User: The target is probable prefoldin subunit 3 from Schizosaccharomyces pombe.

Target sequence: MSSSNPRGIPPAQFFEFKELSMEEAQGHLEKFQEAIAKYKFMETSVVRRVASLDDKIPDIRKTLQSVQFLKERQGDSFTVTYELNDTLNAKAEVEAKDNVYLWLGANVMLEYTVEEAEALLTQKLNSAEETLKACKEDLEFLRAQVTTMEVNTARVYNYTVLLRKKTKM

Starting binder sequence: GPAEEAELAELILNQKFDLAIINILLGGLEDQVEDQGNNEAAARAAAELRKLLKRVRAEVAKDPPPEEVPIYERRIRELQAGIAELEELIAAN

Folding the sequences together gives this model.
Amino acid sequence: MSSSNPRGIPPAQFFEFKELSMEEAQGHLEKFQEAIAKYKFMETSVVRRVASLDDKIPDIRKTLQSVQFLKERQGDSFTVTYELNDTLNAKAEVEAKDNVYLWLGANVMLEYTVEEAEALLTQKLNSAEETLKACKEDLEFLRAQVTTMEVNTARVYNYTVLLRKKTKM
Amino acid sequence: GPAEEAELAELILNQKFDLAIINILLGGLEDQVEDQGNNEAAARAAAELRKLLKRVRAEVAKDPPPEEVPIYERRIRELQAGIAELEELIAAN
């Protein structure tokens, strides 16, 4: 049950008690809701990251495949159909040179040899896939912590109901 | 005593939550490929860290026990550093 998370997410602990005052019980309920809010905030952020990686990985893979194709065809020329928009295409003659230009984001395009581009894209693909795996593990972990805190909340809340019945009698 | 130890443990736990939140937010933004979407997410994340910073500063204003002061000061430094990193990501995009 208690396991460490490599990103430092604190594990939730099941809360054990025998007797609590109403004030103590209400204080614990507030702390549980604060923790649940923090776990759910992190969960939402991780879900967004998973979605981003799921969109990114196929693009990296396609780019890598294109670089590998060019590596095999160095010195050759061939014709491709180039899409200008959804309804307009143009023919282009492509010479498979030793170098490619990669867009790195932030309006930066750099020249690489096809071998350097292949190595870079392979590294980026492996890193993205490892990060996706880690994010999915974090998501499962966060959901388990929310469940633990929801159990804690239900048990303490039910106890406050019993306290109110005792006080009214 | 046990009550003071429980308060210190809770403060340390809150510091661990702060660091985990910062790590997750920075990791998510570093992996994104859409420049304009990154700025909105970074701004939201910075706003959440500013809320936490305000709460920590409010606790320091209550003159906490001397043994708690270094933990609060570390929380403040880490939150400020996280906000600065998020704002730097916004400026770079």

Model: All the structures and binding outcomes discussed here are computed predictions, not measurements.

User: With the starting binder as the template, what does I21L in its first helix do?

Model: The mutant ranks about level with the template, which stays as it is. Leucine keeps the size and hydrophobic character of isoleucine and only moves the branch point. Neither design has a reliable placement on the target, so there are no contacts to compare.

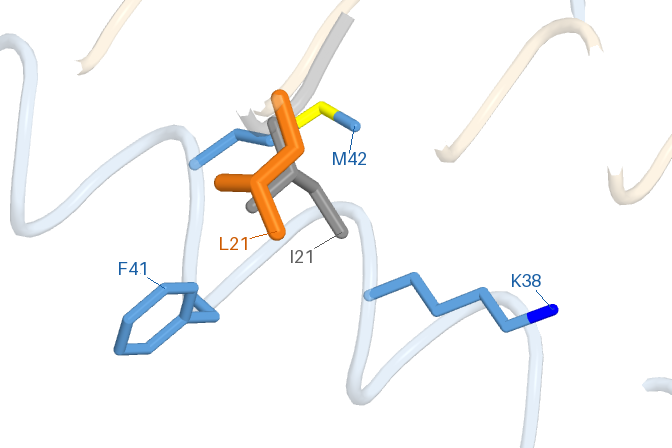
I21L is shown with the old side chain in gray, the new one in orange, and target residues K38, F41 and M42 in blue. Throughout, dashed lines are the polar contacts of just the one model drawn; a bond that most other predictions lack is treated as absent in the text.

User: What about K16I, in the same helix?

Model: Predicted affinity is essentially unchanged, and K16 stays. A flexible, positively charged side chain gives way to a branched hydrophobic one, but how the binder sits on the target is uncertain with either.

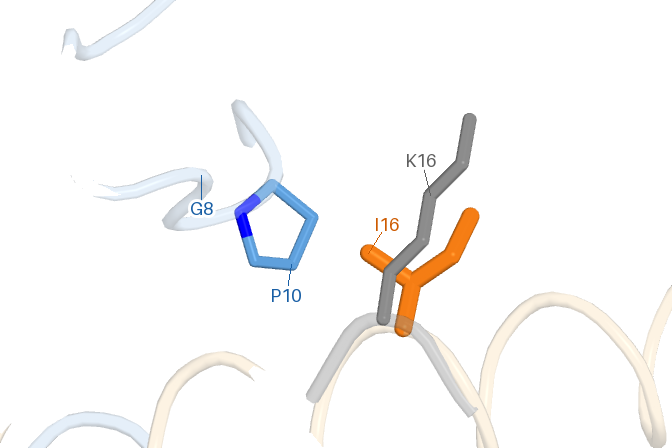
K16I is shown with target residues G8 and P10.

User: How does an aromatic ring fare in that helix, with I24F?

Model: It ranks about the same and is not carried forward. Phenylalanine offers a larger, flatter nonpolar surface than isoleucine, yet the binder still finds no well-defined position on the target.

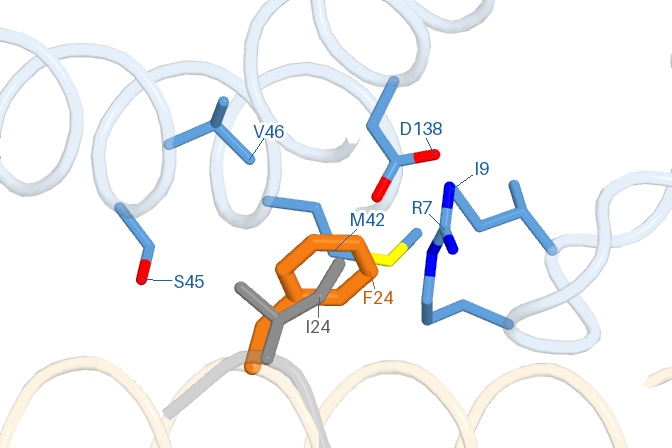
I24F appears with target residues including R7, I9, M42, S45 and V46.

User: And L13W, also in the first helix?

Model: Predicted affinity decreases, so the template keeps L13. Tryptophan is much bulkier than leucine and may be hard to accommodate here, though that is only a guess, since neither version docks in a trustworthy way.

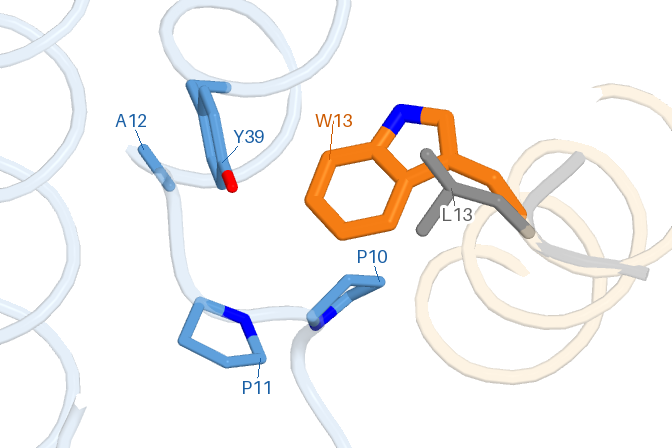
L13W is drawn with target residues P10, P11, A12 and Y39.

User: What happens with P65S, in a binder loop?

Model: The ranking hardly moves, and P65 remains. Serine generally frees a backbone that proline restrains, and it adds a hydroxyl group. The binding arrangement is unresolved both before and after.

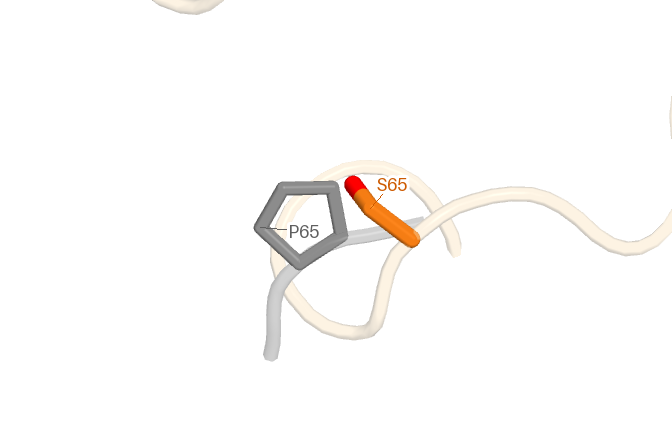
P65S is shown with no target residue close enough to draw.

User: Back at binder position 16, what does K16Y give?

Model: This mutant ranks alongside the template and is set aside. Like isoleucine, tyrosine removes the positive charge, this time supplying a ring that can also hydrogen bond through its hydroxyl. It likewise leaves the binder's placement in doubt.

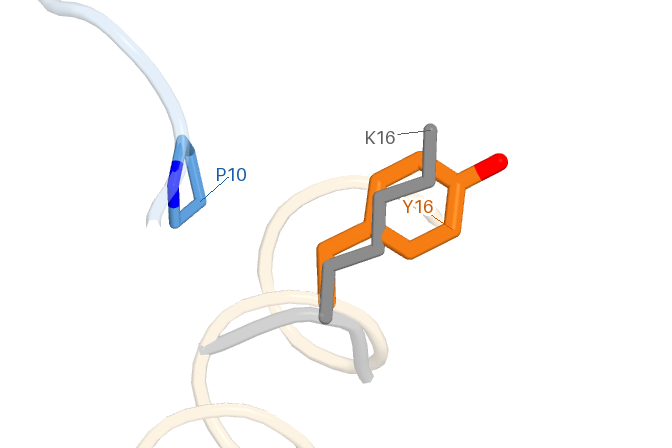
K16Y appears with target residue P10.

User: What does R55M do in the binder's second helix?

Model: Predicted affinity increases, and this mutant becomes the template. The binder now takes up a credible position on the target, although M55 itself makes no consistent contact there. The effect is therefore probably indirect. Replacing a charged arginine with a nonpolar methionine might alter how the binder's own helices pack, but the contacts do not establish that.

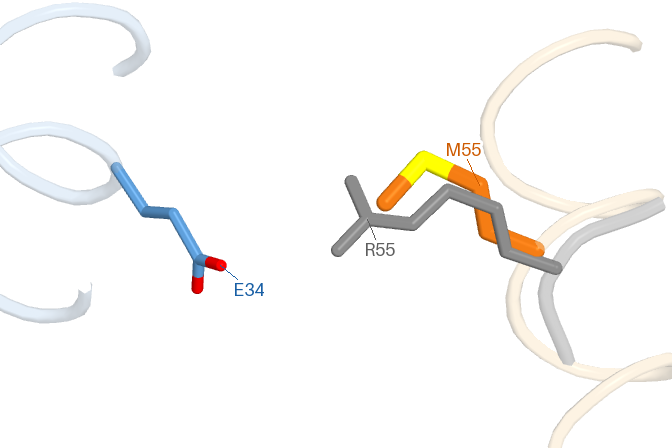
R55M is shown with target residue E34.

User: With M55 in place, how does E48R in the same helix fare?

Model: It ranks lower, so E48 stays. In the template, binder E48 rests against target F41, whereas the mutant has no dependable placement. The mutation lengthens the side chain and reverses its charge, which may be unwelcome near a target helix carrying K38, R48 and R49.

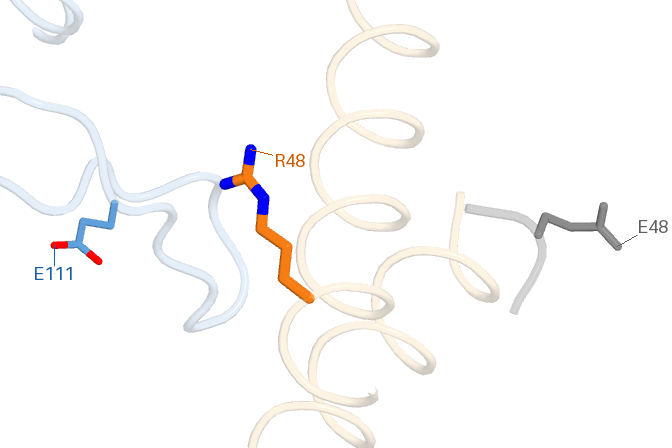
E48R is shown with target residue E111, with the old binder laid onto the new pose.

User: What about L25W, in the first helix?

Model: Predicted affinity decreases, and the mutation is dropped. Binder L25 lies against target F41, a natural pairing of an aliphatic side chain with an aromatic ring. With tryptophan, the docking becomes uncertain. A plausible reading is that its rigid double ring is too large for the space beside F41.

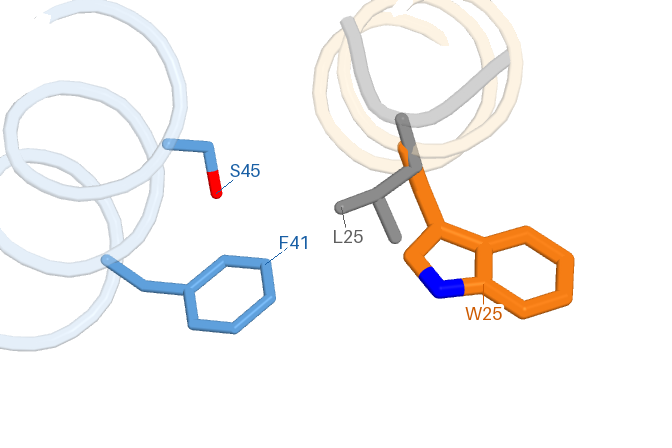
L25W is drawn with target residues F41 and S45.

User: And R44I, in the second helix?

Model: There is no real change in rank, so the template keeps R44. That arginine sits near target R48, a potentially repulsive pairing, while isoleucine has no lasting contact with the target. Elsewhere, binder K16 gains packing against target P10, and binder F17 against target A35. These changes look helpful on paper, but they bring no clear predicted benefit.

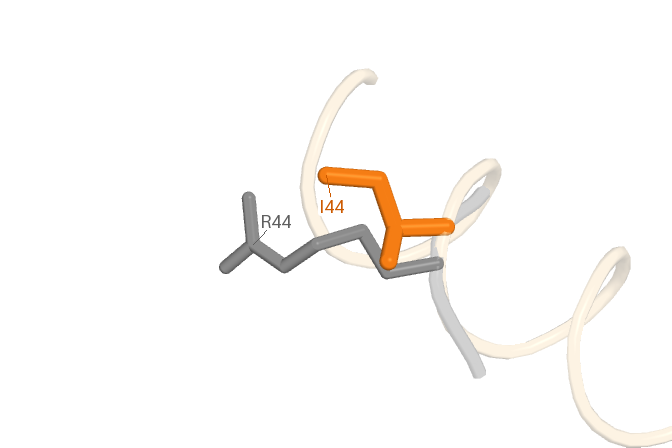
R44I is shown with the old binder laid onto the new pose and no target residue near enough to draw.

User: How does K16M do on this template?

Model: The mutant ranks lower and is not kept. Binder K16 only grazes G8 and P10 in the target's N-terminal loop, yet with methionine the binder loses its defined position. Such light contacts do not readily explain the result. K16I and K16Y are neutral, but on a template that has no settled placement to lose.

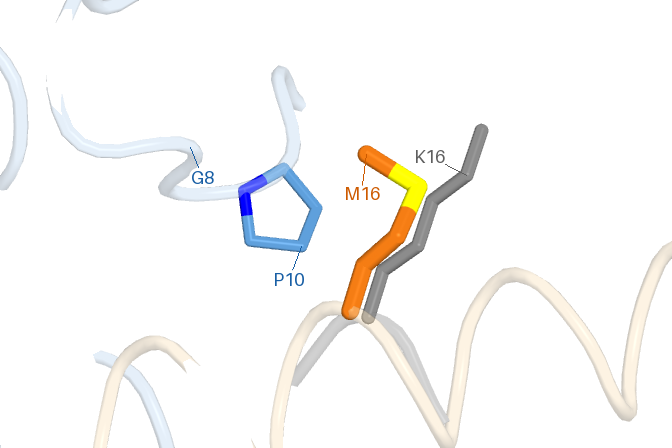
K16M appears with target residues G8 and P10.

User: What is the effect of F17E, in the first helix?

Model: Predicted affinity decreases, so F17 stays. Its ring nestles among target P10, K38, Y39 and M42, where the N-terminal loop meets a helix. With glutamate, no reliable complex emerges. This largely nonpolar site probably suits a ring better than a carboxylate, which is costly to bury even with target K38 nearby.

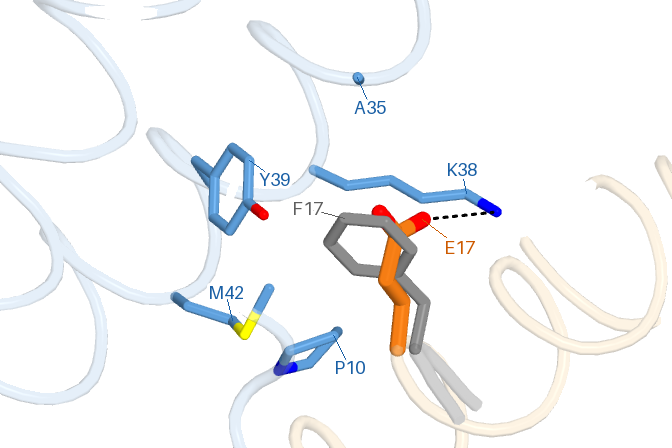
F17E is shown with target residues P10, A35, K38, Y39 and M42.

User: What about D63A, in a binder loop?

Model: It ranks about even with the template, which keeps D63. The aspartate has no persistent contact with the target, so trimming it to alanine removes no evident interaction. The mutant's placement does become uncertain, although the ranking does not reflect that.

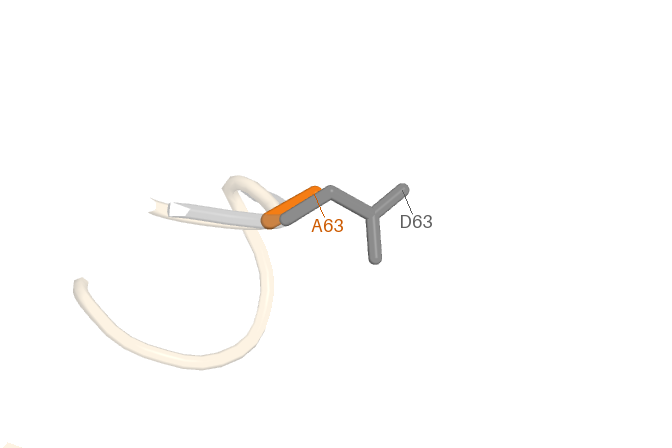
D63A is shown with the old binder laid onto the new pose and no target residue within drawing range.

User: And A42G, in the second helix?

Model: This mutant ranks higher and becomes the template, now A42G/R55M. Neither alanine nor glycine at this binder position makes a stable contact with the target, so the contacts do not explain the gain. Glycine usually makes a helix less stable, and any benefit from a small adjustment of the binder's shape is speculation.

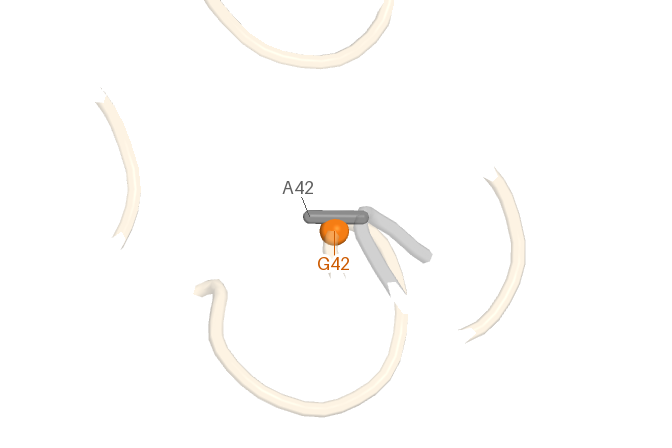
A42G is shown with no target residue close enough to include.

User: On that template, what does N14Y do in the first helix?

Model: Predicted affinity decreases, and N14 is retained. The asparagine hydrogen bonds to target K38. Tyrosine instead hydrogen bonds to target E34 and leans against both E34 and K38.

Farther away, binder N23 gains packing with target R7, and binder Q36 with target W103 and A106. However, binder L25 loses target F41, and the backbone hydrogen bond between binder D31 and target K56 disappears. The larger side chain seems to shift the interface, trading away contacts that may matter more than those it adds.

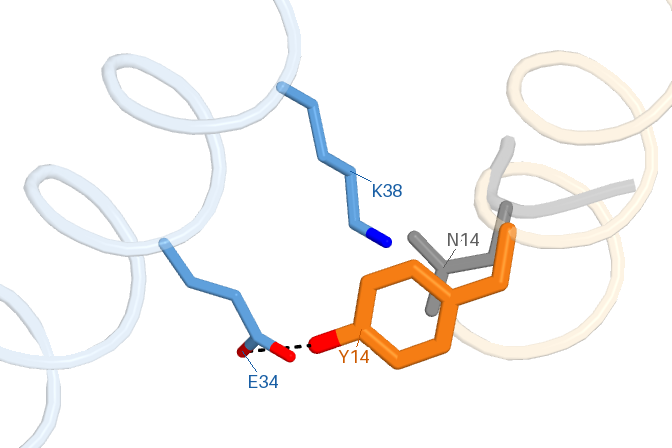
N14Y is drawn with target residues E34 and K38.

User: Returning to binder position 17, how does F17M compare?

Model: It ranks lower, so the template keeps F17. Methionine touches the same target residues: P10, K38, Y39 and M42. Around target K38, binder D18 gains a salt bridge and binder I21 gains packing, while binder N14 loses its hydrogen bond. Binder Q36 also gains a hydrogen bond to the backbone of target G105, and binder E10 no longer sits near the like-charged target E34.

Taken with F17E, this suggests that the site prefers the broad, flat ring of phenylalanine, and that being hydrophobic is not sufficient. The lost N14 bond may contribute too.

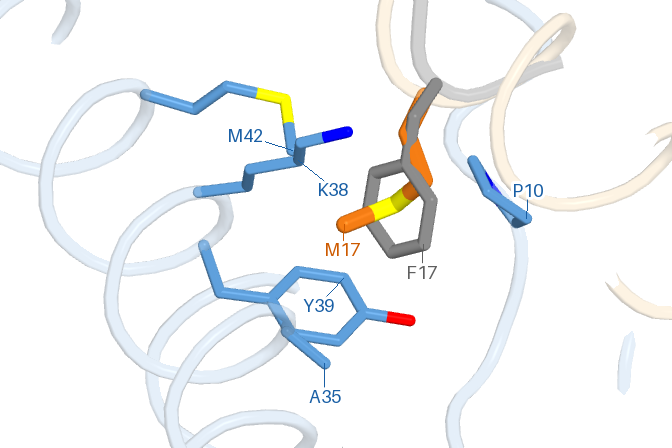
F17M appears with target residues P10, A35, K38, Y39 and M42.

User: What happens with L25M, in the first helix?

Model: Predicted affinity increases by a large margin, and the mutant becomes the template. Methionine lies against target F41, as leucine does. Its unbranched, flexible chain and polarizable sulfur may fit the ring better than either branched leucine or bulky tryptophan.

Elsewhere, binder N38 gains packing against target V108, and the like-charge pairing of binder E10 with target E34 goes away. Binder D31 loses its backbone hydrogen bond with target K56, and binder E48 leaves target F41. The gain belongs to L25M, but how much comes from local fit and how much from these wider shifts is unclear.

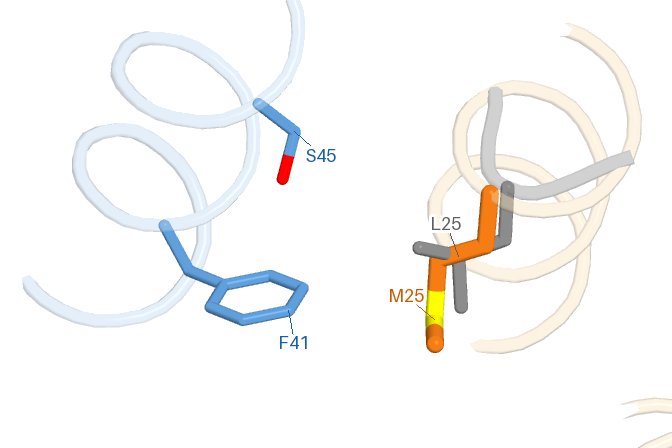
L25M is shown with target residues F41 and S45.

User: Which design is best overall?

Model: It is L25M/A42G/R55M, which ranks far higher than the starting binder and has a confidently predicted interface.

Its sequence is: GPAEEAELAELILNQKFDLAIINIMLGGLEDQVEDQGNNEAGARAAAELRKLLKMVRAEVAKDPPPEEVPIYERRIRELQAGIAELEELIAAN

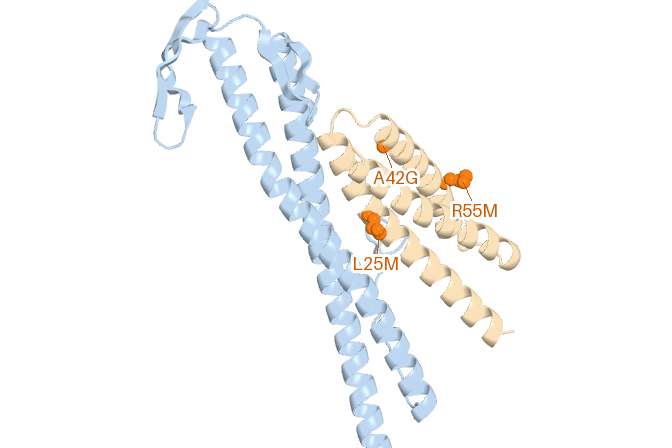
The whole final complex is shown with the target in pale blue, the binder in pale orange, and the side chains that differ from the start as orange spheres.

User: What does this target want from a binder?

Model: The predictions favor a helix that lays a nonpolar face across the target's N-terminal loop and its helical stretch from K38 to V46. Binder L13 and A20 meet target P10 and I9, respectively. An aromatic F17 sits among target P10, K38, Y39 and M42. Aliphatic I21 covers target K38, F41 and M42, I24 covers target M42 and V46, and a flexible M25 meets target F41.

Polar contacts surround this core in the model, mostly with the target's basic residues. Acidic binder residues E10, D31, E34 and D35 form salt bridges with target K31, R49, K124 and K56, respectively. Binder N14 hydrogen bonds to target K38, and the backbone of binder G27 to target R49. Binder R57 lies along target R7 and hydrogen bonds to its backbone, while binder N38 touches target V108. Most of these pairings are not probed by a mutation, so their individual worth is uncertain.

The predictions also favor G42 and M55 in the binder, apparently for indirect reasons. They disfavor tryptophan at binder positions 13 and 25, tyrosine at 14, methionine at 16, glutamate or methionine at 17, and arginine at 48. Overall, they favor keeping the ring at 17, a compact hydrogen-bonding side chain at 14 and a slim, adaptable hydrophobic one at 25.